# A minibinder against a Desulfobotulus NUDIX hydrolase

Our target was a NUDIX hydrolase from Desulfobotulus, or possibly one domain of it: MTEKTAYPIPAVGAVVFHENKVLLVKRGKAPAAGYWAIPGGKMRLGEGYGEAAEREIFEETGIRIRAGEVVWVMDLVEKDDQGRIIWHYLIVDVLGHYLEGEPRAGDDAREAAWISEEELENLCVSPDTLKMLAEVFGFGISV

We began with this 65-residue minibinder: NEKLSLVTLLIIAYLAAKELKARGPTEEDIEAFKEAVTKLFSENGAKPSRIERVLKVQEKRLRRR

Computed backbone of the complex, before any changes:
């Protein structure tokens, strides 16, 4: 259920590389439903953003990481057709250092995977994710 | 003996640029950075086109106000 927010909601994501690929998930819900993006989610009360990143990546993908430094910060703001703000997420993306695990299969088989630079061209990847990977690391084939 | 992976190289270049940016790099510092990244990437088998792209990305970072 989508809900309008009165305040920005803090969220985290992690850029996780392993064997020349990046960890992406296919989002099943808004925002960006149907798009591949770096994994992440809302912070919990009392969590540091690194802890939140480690928890969310494991919950969504089964991959264990150690959260590193912040590599990107963005505001994700969505408005309705009258210009009113539906969502405002403040998203902190960290570099996540791979420790262990494989992306889950089953119901999530098509929803979490290691994605190569070449595969990015063949997937519907969030423009925000593509921009961040390119501008921070130069990861990806196109600009 | 074993070459560094492309992703490892990308991460190293990013971290080095970020550290240099924090110190307020001079033109000489930027040129030294570009030479060091070129050498590191070449030694690990990166193609010239990859090196050029990474340098462009990280030089843009170094030159932001």
């Amino acid at each position: 259920m989508t809900e309008k927010t009165a305040y920005p909601i803090p969220a985290v994501g992690a850029v996780v590389f392993h064997e020349n690929k990046v960890l992406l998930v296919k989002r099943g819900k808004a925002p960006a439903a149907g798009y591949w993006a770096i994994p992440g989610g809302k912070m919990r009360l009392g969590e540091g953003y690194g802890e939140a990143a480690e928890r969310e990546i494991f919950e969504e993908t089964g991959i264990r990481i150690r959260a590193g430094e912040v590599v990107w910060v963005m505001d994700l703001v969505e408005k309705d057709d009258q210009g009113r703000i539906i969502w405002h997420y403040l998203i902190v993306d960290v570099l996540g250092h791979y420790l262990e695990g494989e992306p889950r299969a089953g119901d999530d088989a098509r929803e979490a995977a290691w994605i190569s630079e070449e595969e990015l061209e063949n997937l519907c990847v969030s423009p925000d994710t593509l921009k961040m990977l390119a501008e921070v690391f130069g990861f990806g084939i196109s600009v | 003996n074993e070459k560094l992976s492309l992703v490892t190289l990308l991460i190293i270049a990013y971290l080095a640029a970020k550290e240099l940016k924090a110190r307020g790099p001079t033109e000489e510092d930027i040129e030294a950075f570009k030479e060091a990244v070129t050498k590191l990437f070449s030694e690990n088998g990166a193609k010239p086109s990859r090196i050029e792209r990474v340098l462009k990305v990280q030089e843009k970072r170094l030159r932001r106000r």

The site offered hydrophobic side chains, including the target's Phe17, Phe137 and Phe139, along with the acidic Glu69 and Glu117 and accessible backbone from Glu135 to Gly140. The binder met it with helices 1 and 3.

Every structure and binding effect here was computed, and none was measured. In each trial, a script made one or two substitutions in the binder that was then the running best.

## Around the target's Glu117

Trial 1 put methionine in place of Ile11 and tyrosine in place of Arg50, and predicted binding fell sharply. Ile11 had rested against the target's Phe17, while Arg50 had formed a salt bridge with target Glu117. The new complex could not be modelled reliably, and we could not separate the two effects.

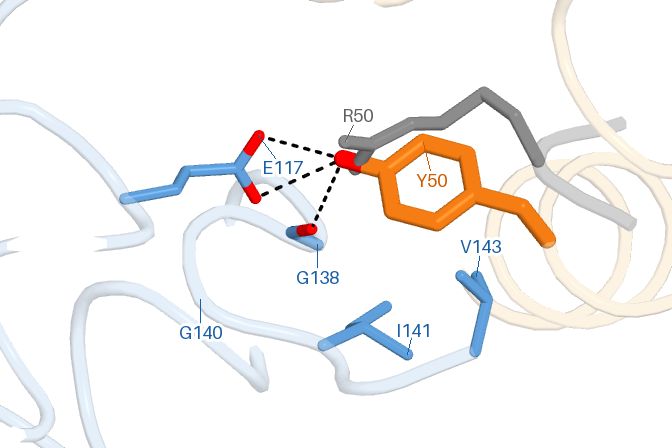
Tyrosine (orange) in place of the binder's Arg50 (gray), with target residues including Glu117, Gly138 and Gly140 in blue. Dashes in these pictures mark polar contacts in a single prediction; the text counts only contacts that most of the models share.

Trial 2 evaluated proline in place of Ser5 and lysine in place of Arg50, and the result was a tighter predicted binder, our new running best. Position 5 only grazed target Asn20, before and after. Lys50 kept the bridge to target Glu117 and hydrogen-bonded to the target backbone at both Gly138 and Gly140, where arginine had reached only Gly138. That may have helped, but other contacts shifted too, and neither substitution was tried alone.

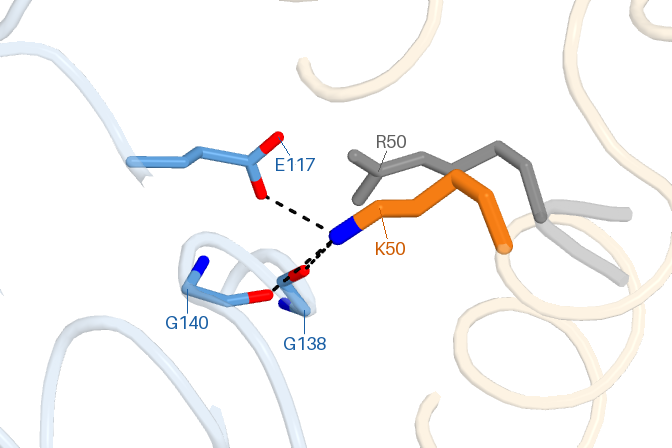
Lysine in place of Arg50, with the target's Glu117, Gly138 and Gly140.

When trial 3 introduced glutamine in place of Leu6 and threonine in place of Lys50, the modelled complex was weaker. The short, neutral threonine lost all of lysine's contacts. The binder's Gln6 and Arg53 both picked up target Glu117, apparently without making up the difference.

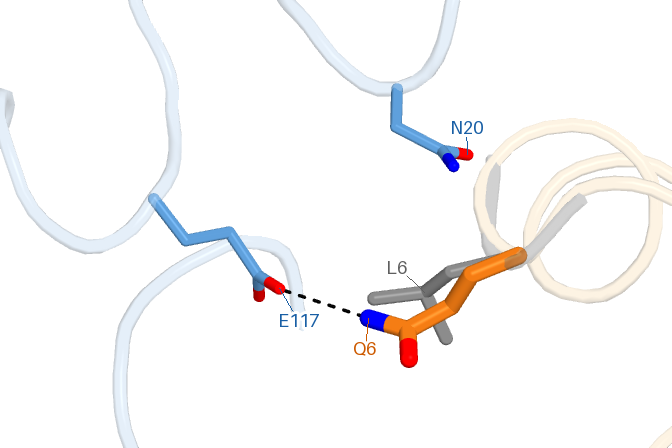
Glutamine in place of Leu6, with the target's Asn20 and Glu117.

## The charged contacts of both helices

Computationally, the trial 4 binder, carrying leucine in place of Lys18 and glutamate in place of Arg53, bound far less favorably than the running best. Lys18 had paired with target Glu69, and Arg53 had hydrogen-bonded to target Gly138 and Ser142. Removing two positive charges and adding a negative one plausibly suited this acidic site poorly, though no dependable structure emerged to show it.

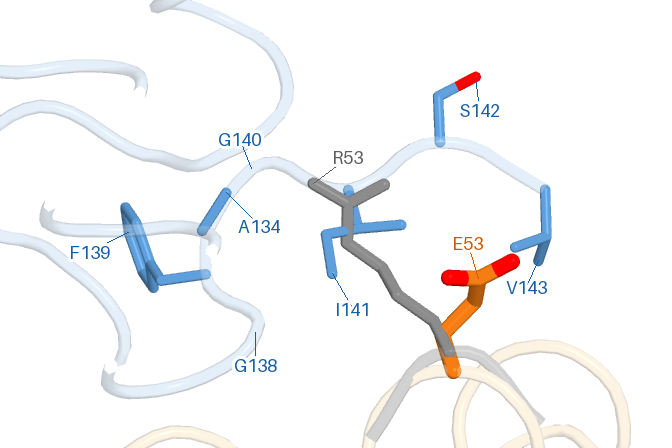
Glutamate in place of Arg53, with the target's Ala134 and its loop from Gly138 to Val143.

Against the running best, trial 5's isoleucine in place of Val7 and arginine in place of Lys18 greatly lowered predicted affinity. Isoleucine kept valine's contacts, while arginine kept the salt bridge and added a hydrogen bond to the backbone of target Val70. Elsewhere, binder Tyr14 lost its hydrogen bond to target Glu69, and binder Arg53 its packing against target Ser142. These small shifts hardly explained so large a drop.

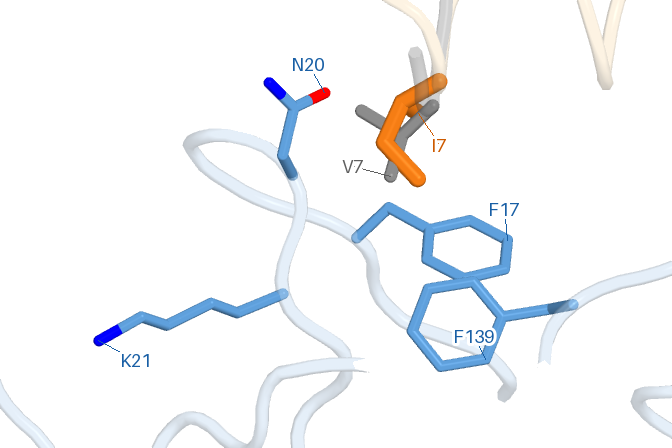
Isoleucine in place of Val7, with the target's Phe17, Asn20, Lys21 and Phe139.

With only threonine in place of Lys50, in trial 6, predicted binding fell steeply. Position 50 again lost its hold on the target's Glu117, Gly138 and Gly140, suggesting that it needed both reach and positive charge. The milder loss in trial 3 hinted that Gln6 had partly compensated there.

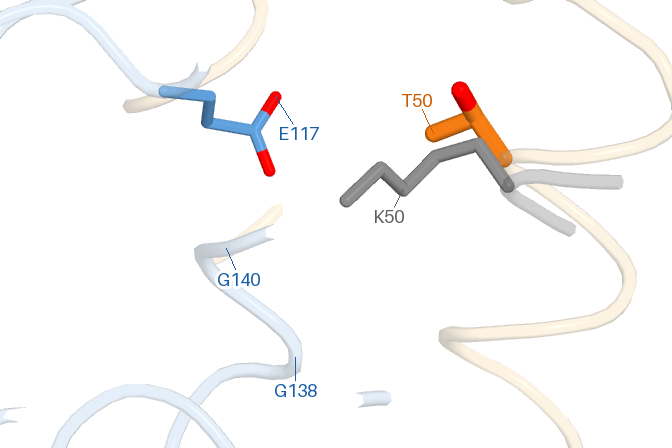
Threonine in place of Lys50, with the target's Glu117, Gly138 and Gly140.

Trial 7 examined methionine in place of Lys18, and gave a looser predicted binder. Methionine is nearly as long as lysine but uncharged, and it made no lasting contact with the target. Target Glu69 lost both its salt bridge and its hydrogen bond from binder Tyr14, so length alone seemed insufficient.

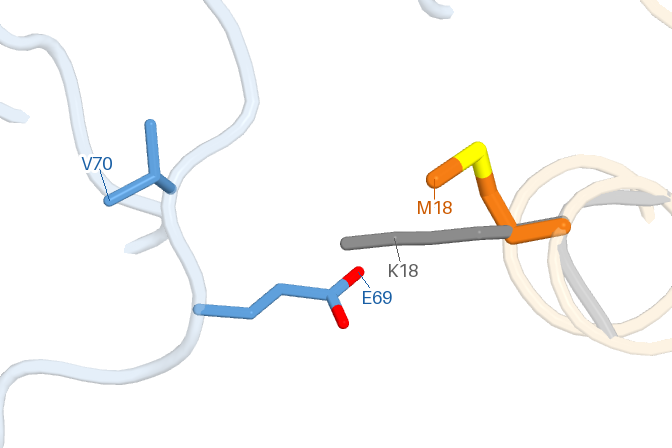
Methionine in place of Lys18, with the target's Glu69 and Val70.

## The target's Phe137 and Phe139

When trial 8 introduced valine in place of Leu10, the predicted complex was much weaker. Leucine had lain against the target's Phe137 and Phe139. Valine is also hydrophobic, but it is shorter and branches closer to the backbone. It may have failed to reach those rings, although the model was too uncertain to tell.

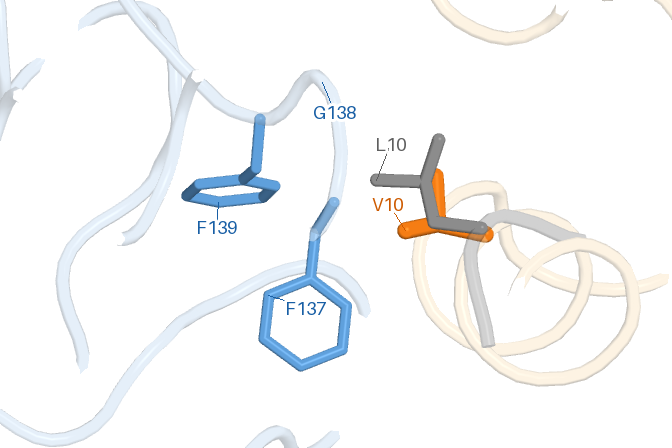
Valine in place of Leu10, with the target's Phe137, Gly138 and Phe139.

In the calculations for trial 9, the binder with glutamine in place of Leu10 and threonine in place of Leu15 bound much less favorably. Gln10 traded packing against the rings for a hydrogen bond to the backbone of target Gly138, while position 15 lost only a glancing contact with target Glu69. Position 10 was the likelier cause, though this pair could not establish that.

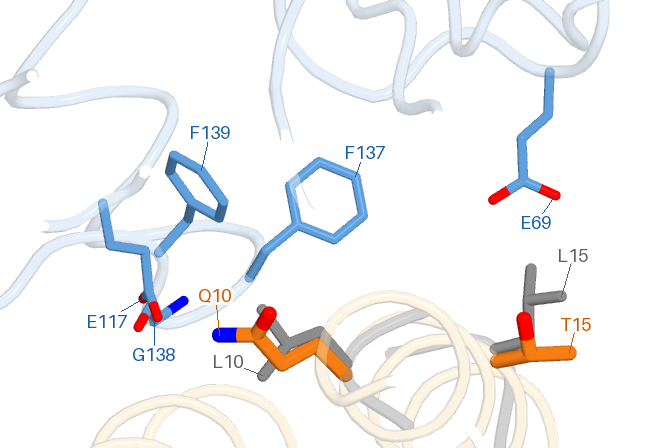
Glutamine in place of Leu10 and threonine in place of Leu15, with target residues including Glu69, Phe137, Gly138 and Phe139.

Relative to the running best, trial 10's isoleucine in place of Leu10 and threonine in place of Arg53 sharply lowered expected affinity. There was no trustworthy structure to inspect. Isoleucine's branching may have fitted the target's rings poorly, threonine may have fallen short of the target loop that Arg53 had held, or both.

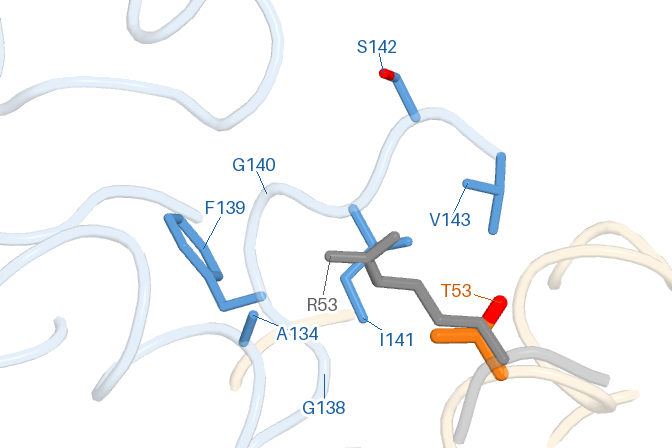
Threonine in place of Arg53, with the target's Ala134 and Gly138 through Val143.

## Along the edges of the site

With lysine in place of Leu6, in trial 11, predicted binding stayed about level, and we kept leucine. Both residues hydrogen-bonded to target Asn20 through their own backbone, which probably explained the tolerance for such different side chains.

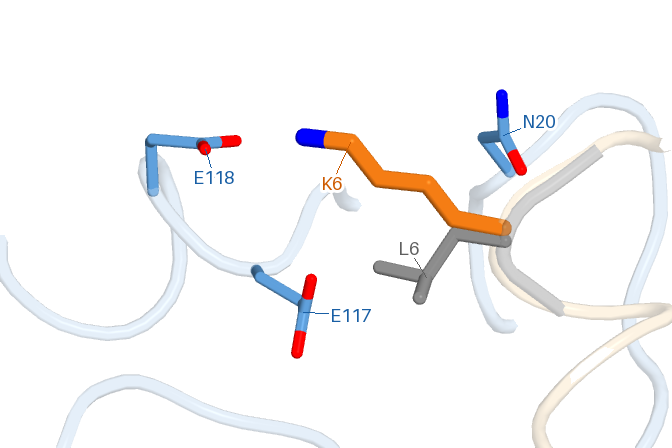
Lysine in place of Leu6, with the target's Asn20, Glu117 and Glu118.

Trial 12 evaluated tyrosine in place of Leu15, and the binder was predicted to be about as tight as the running best. The larger ring settled against target Glu69 and Leu95, and binder Ile11 gained packing too. The extra contact brought no clear benefit, so Leu15 stayed.

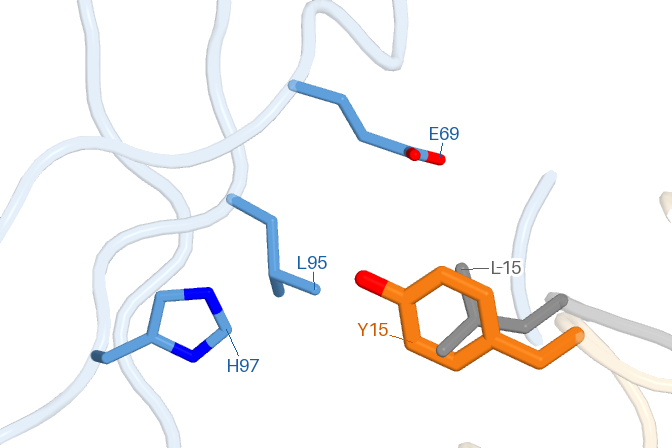
Tyrosine in place of Leu15, with the target's Glu69, Leu95 and His97.

When trial 13 introduced serine in place of Arg61, the modelled complex weakened. Arginine had hydrogen-bonded to the backbone of target Glu135 and Val136, near the end of a helix, where carbonyls often lack partners. Serine, presumably too short, made no stable contact.

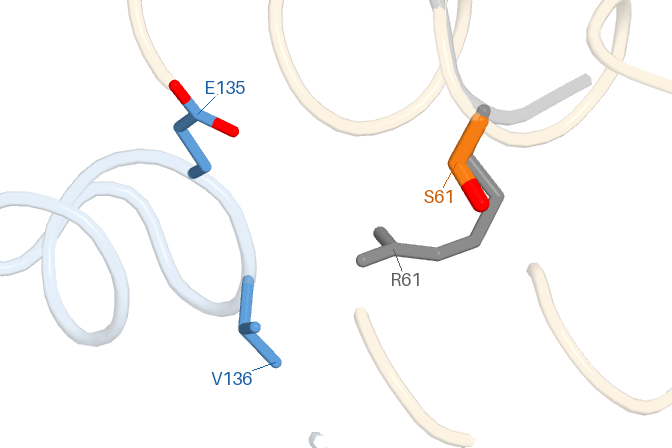
Serine in place of Arg61, with the target's Glu135 and Val136.

## Along the binder's first helix

Computationally, the trial 14 binder, carrying aspartate in place of Thr8, bound more favorably and became the running best. Neither residue made a sustained contact with the target, so the effect was probably indirect. Binder Ile11 now reached target Leu95, and binder Lys18 regained a hydrogen bond to the backbone of target Val70, perhaps because the helix sat a little differently.

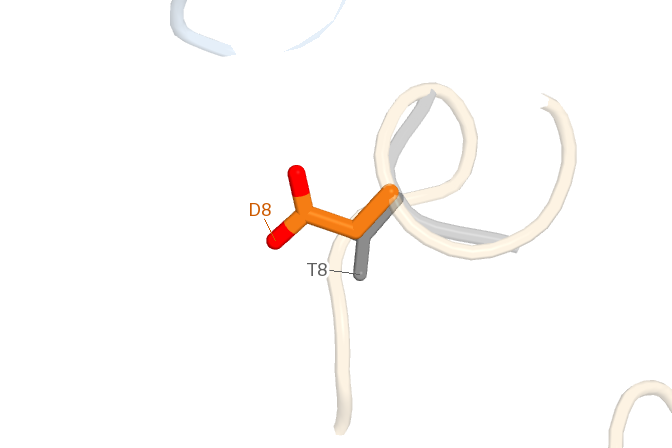
Aspartate in place of Thr8, with no target residue near enough to draw.

From that new baseline, trial 15's histidine in place of Lys18 greatly lowered predicted affinity. Histidine, shorter and mostly neutral, only brushed target Glu69, losing the salt bridge and the bond to target Val70. As with methionine, the missing charge pair was a likely cause.

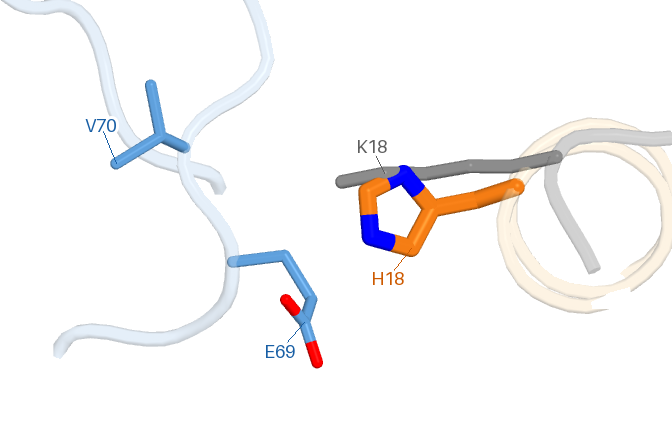
Histidine in place of Lys18, with the target's Glu69 and Val70.

With threonine in place of Val7, in trial 16, predicted binding rose, and the substitution was kept. Threonine has much the same shape as valine, and it still nestled against the target's Phe17, Asn20 and Phe139. Valine had hydrogen-bonded to Asn20 through its own backbone, whereas threonine bonded to the backbone of Asn20, plausibly through its hydroxyl.

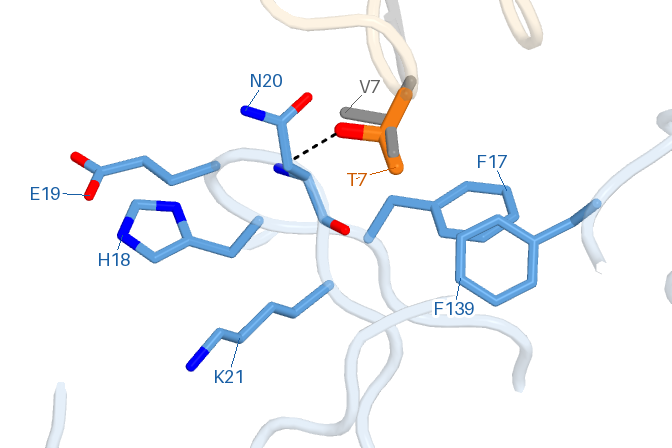
Threonine in place of Val7, with the target's Phe17 through Lys21 and Phe139.

## The whole interface

That design was the best overall, and was predicted to bind far better than the starting one. It carried Pro5, Thr7, Asp8 and Lys50: NEKLPLTDLLIIAYLAAKELKARGPTEEDIEAFKEAVTKLFSENGAKPSKIERVLKVQEKRLRRR

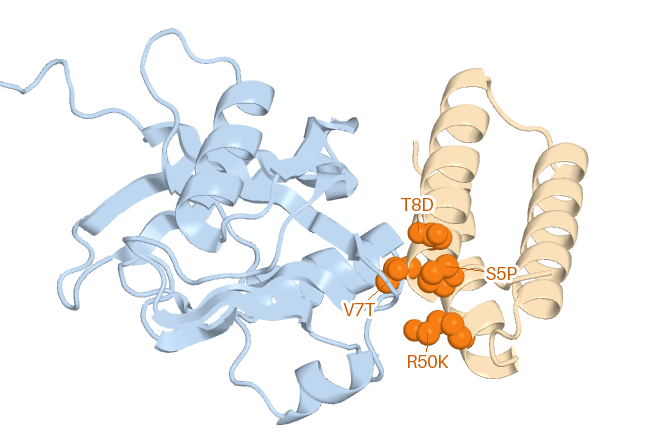
The final complex, with the target in pale blue, the binder in pale orange and the substituted side chains as orange spheres.

So what did this target want? On helix 1, the predictions favored leucine at position 10 against the target's Phe137 and Phe139, and a small, branched, hydroxyl-bearing threonine at 7. Binder Ile11 and Tyr14 completed the hydrophobic face, though neither was varied alone. Aspartate at 8 helped without direct contact, while positions 6 and 15 each tolerated a very different residue.

Around that face, the predictions favored long, positive side chains: Lys18 for target Glu69, Lys50 for target Glu117, and Arg61 for the target backbone. Binder Arg53 also held target backbone, but was only ever changed alongside another residue. The substitutions to avoid, by these predictions, were those that shortened Leu10 or took the charge or reach away from positions 18, 50 and 61.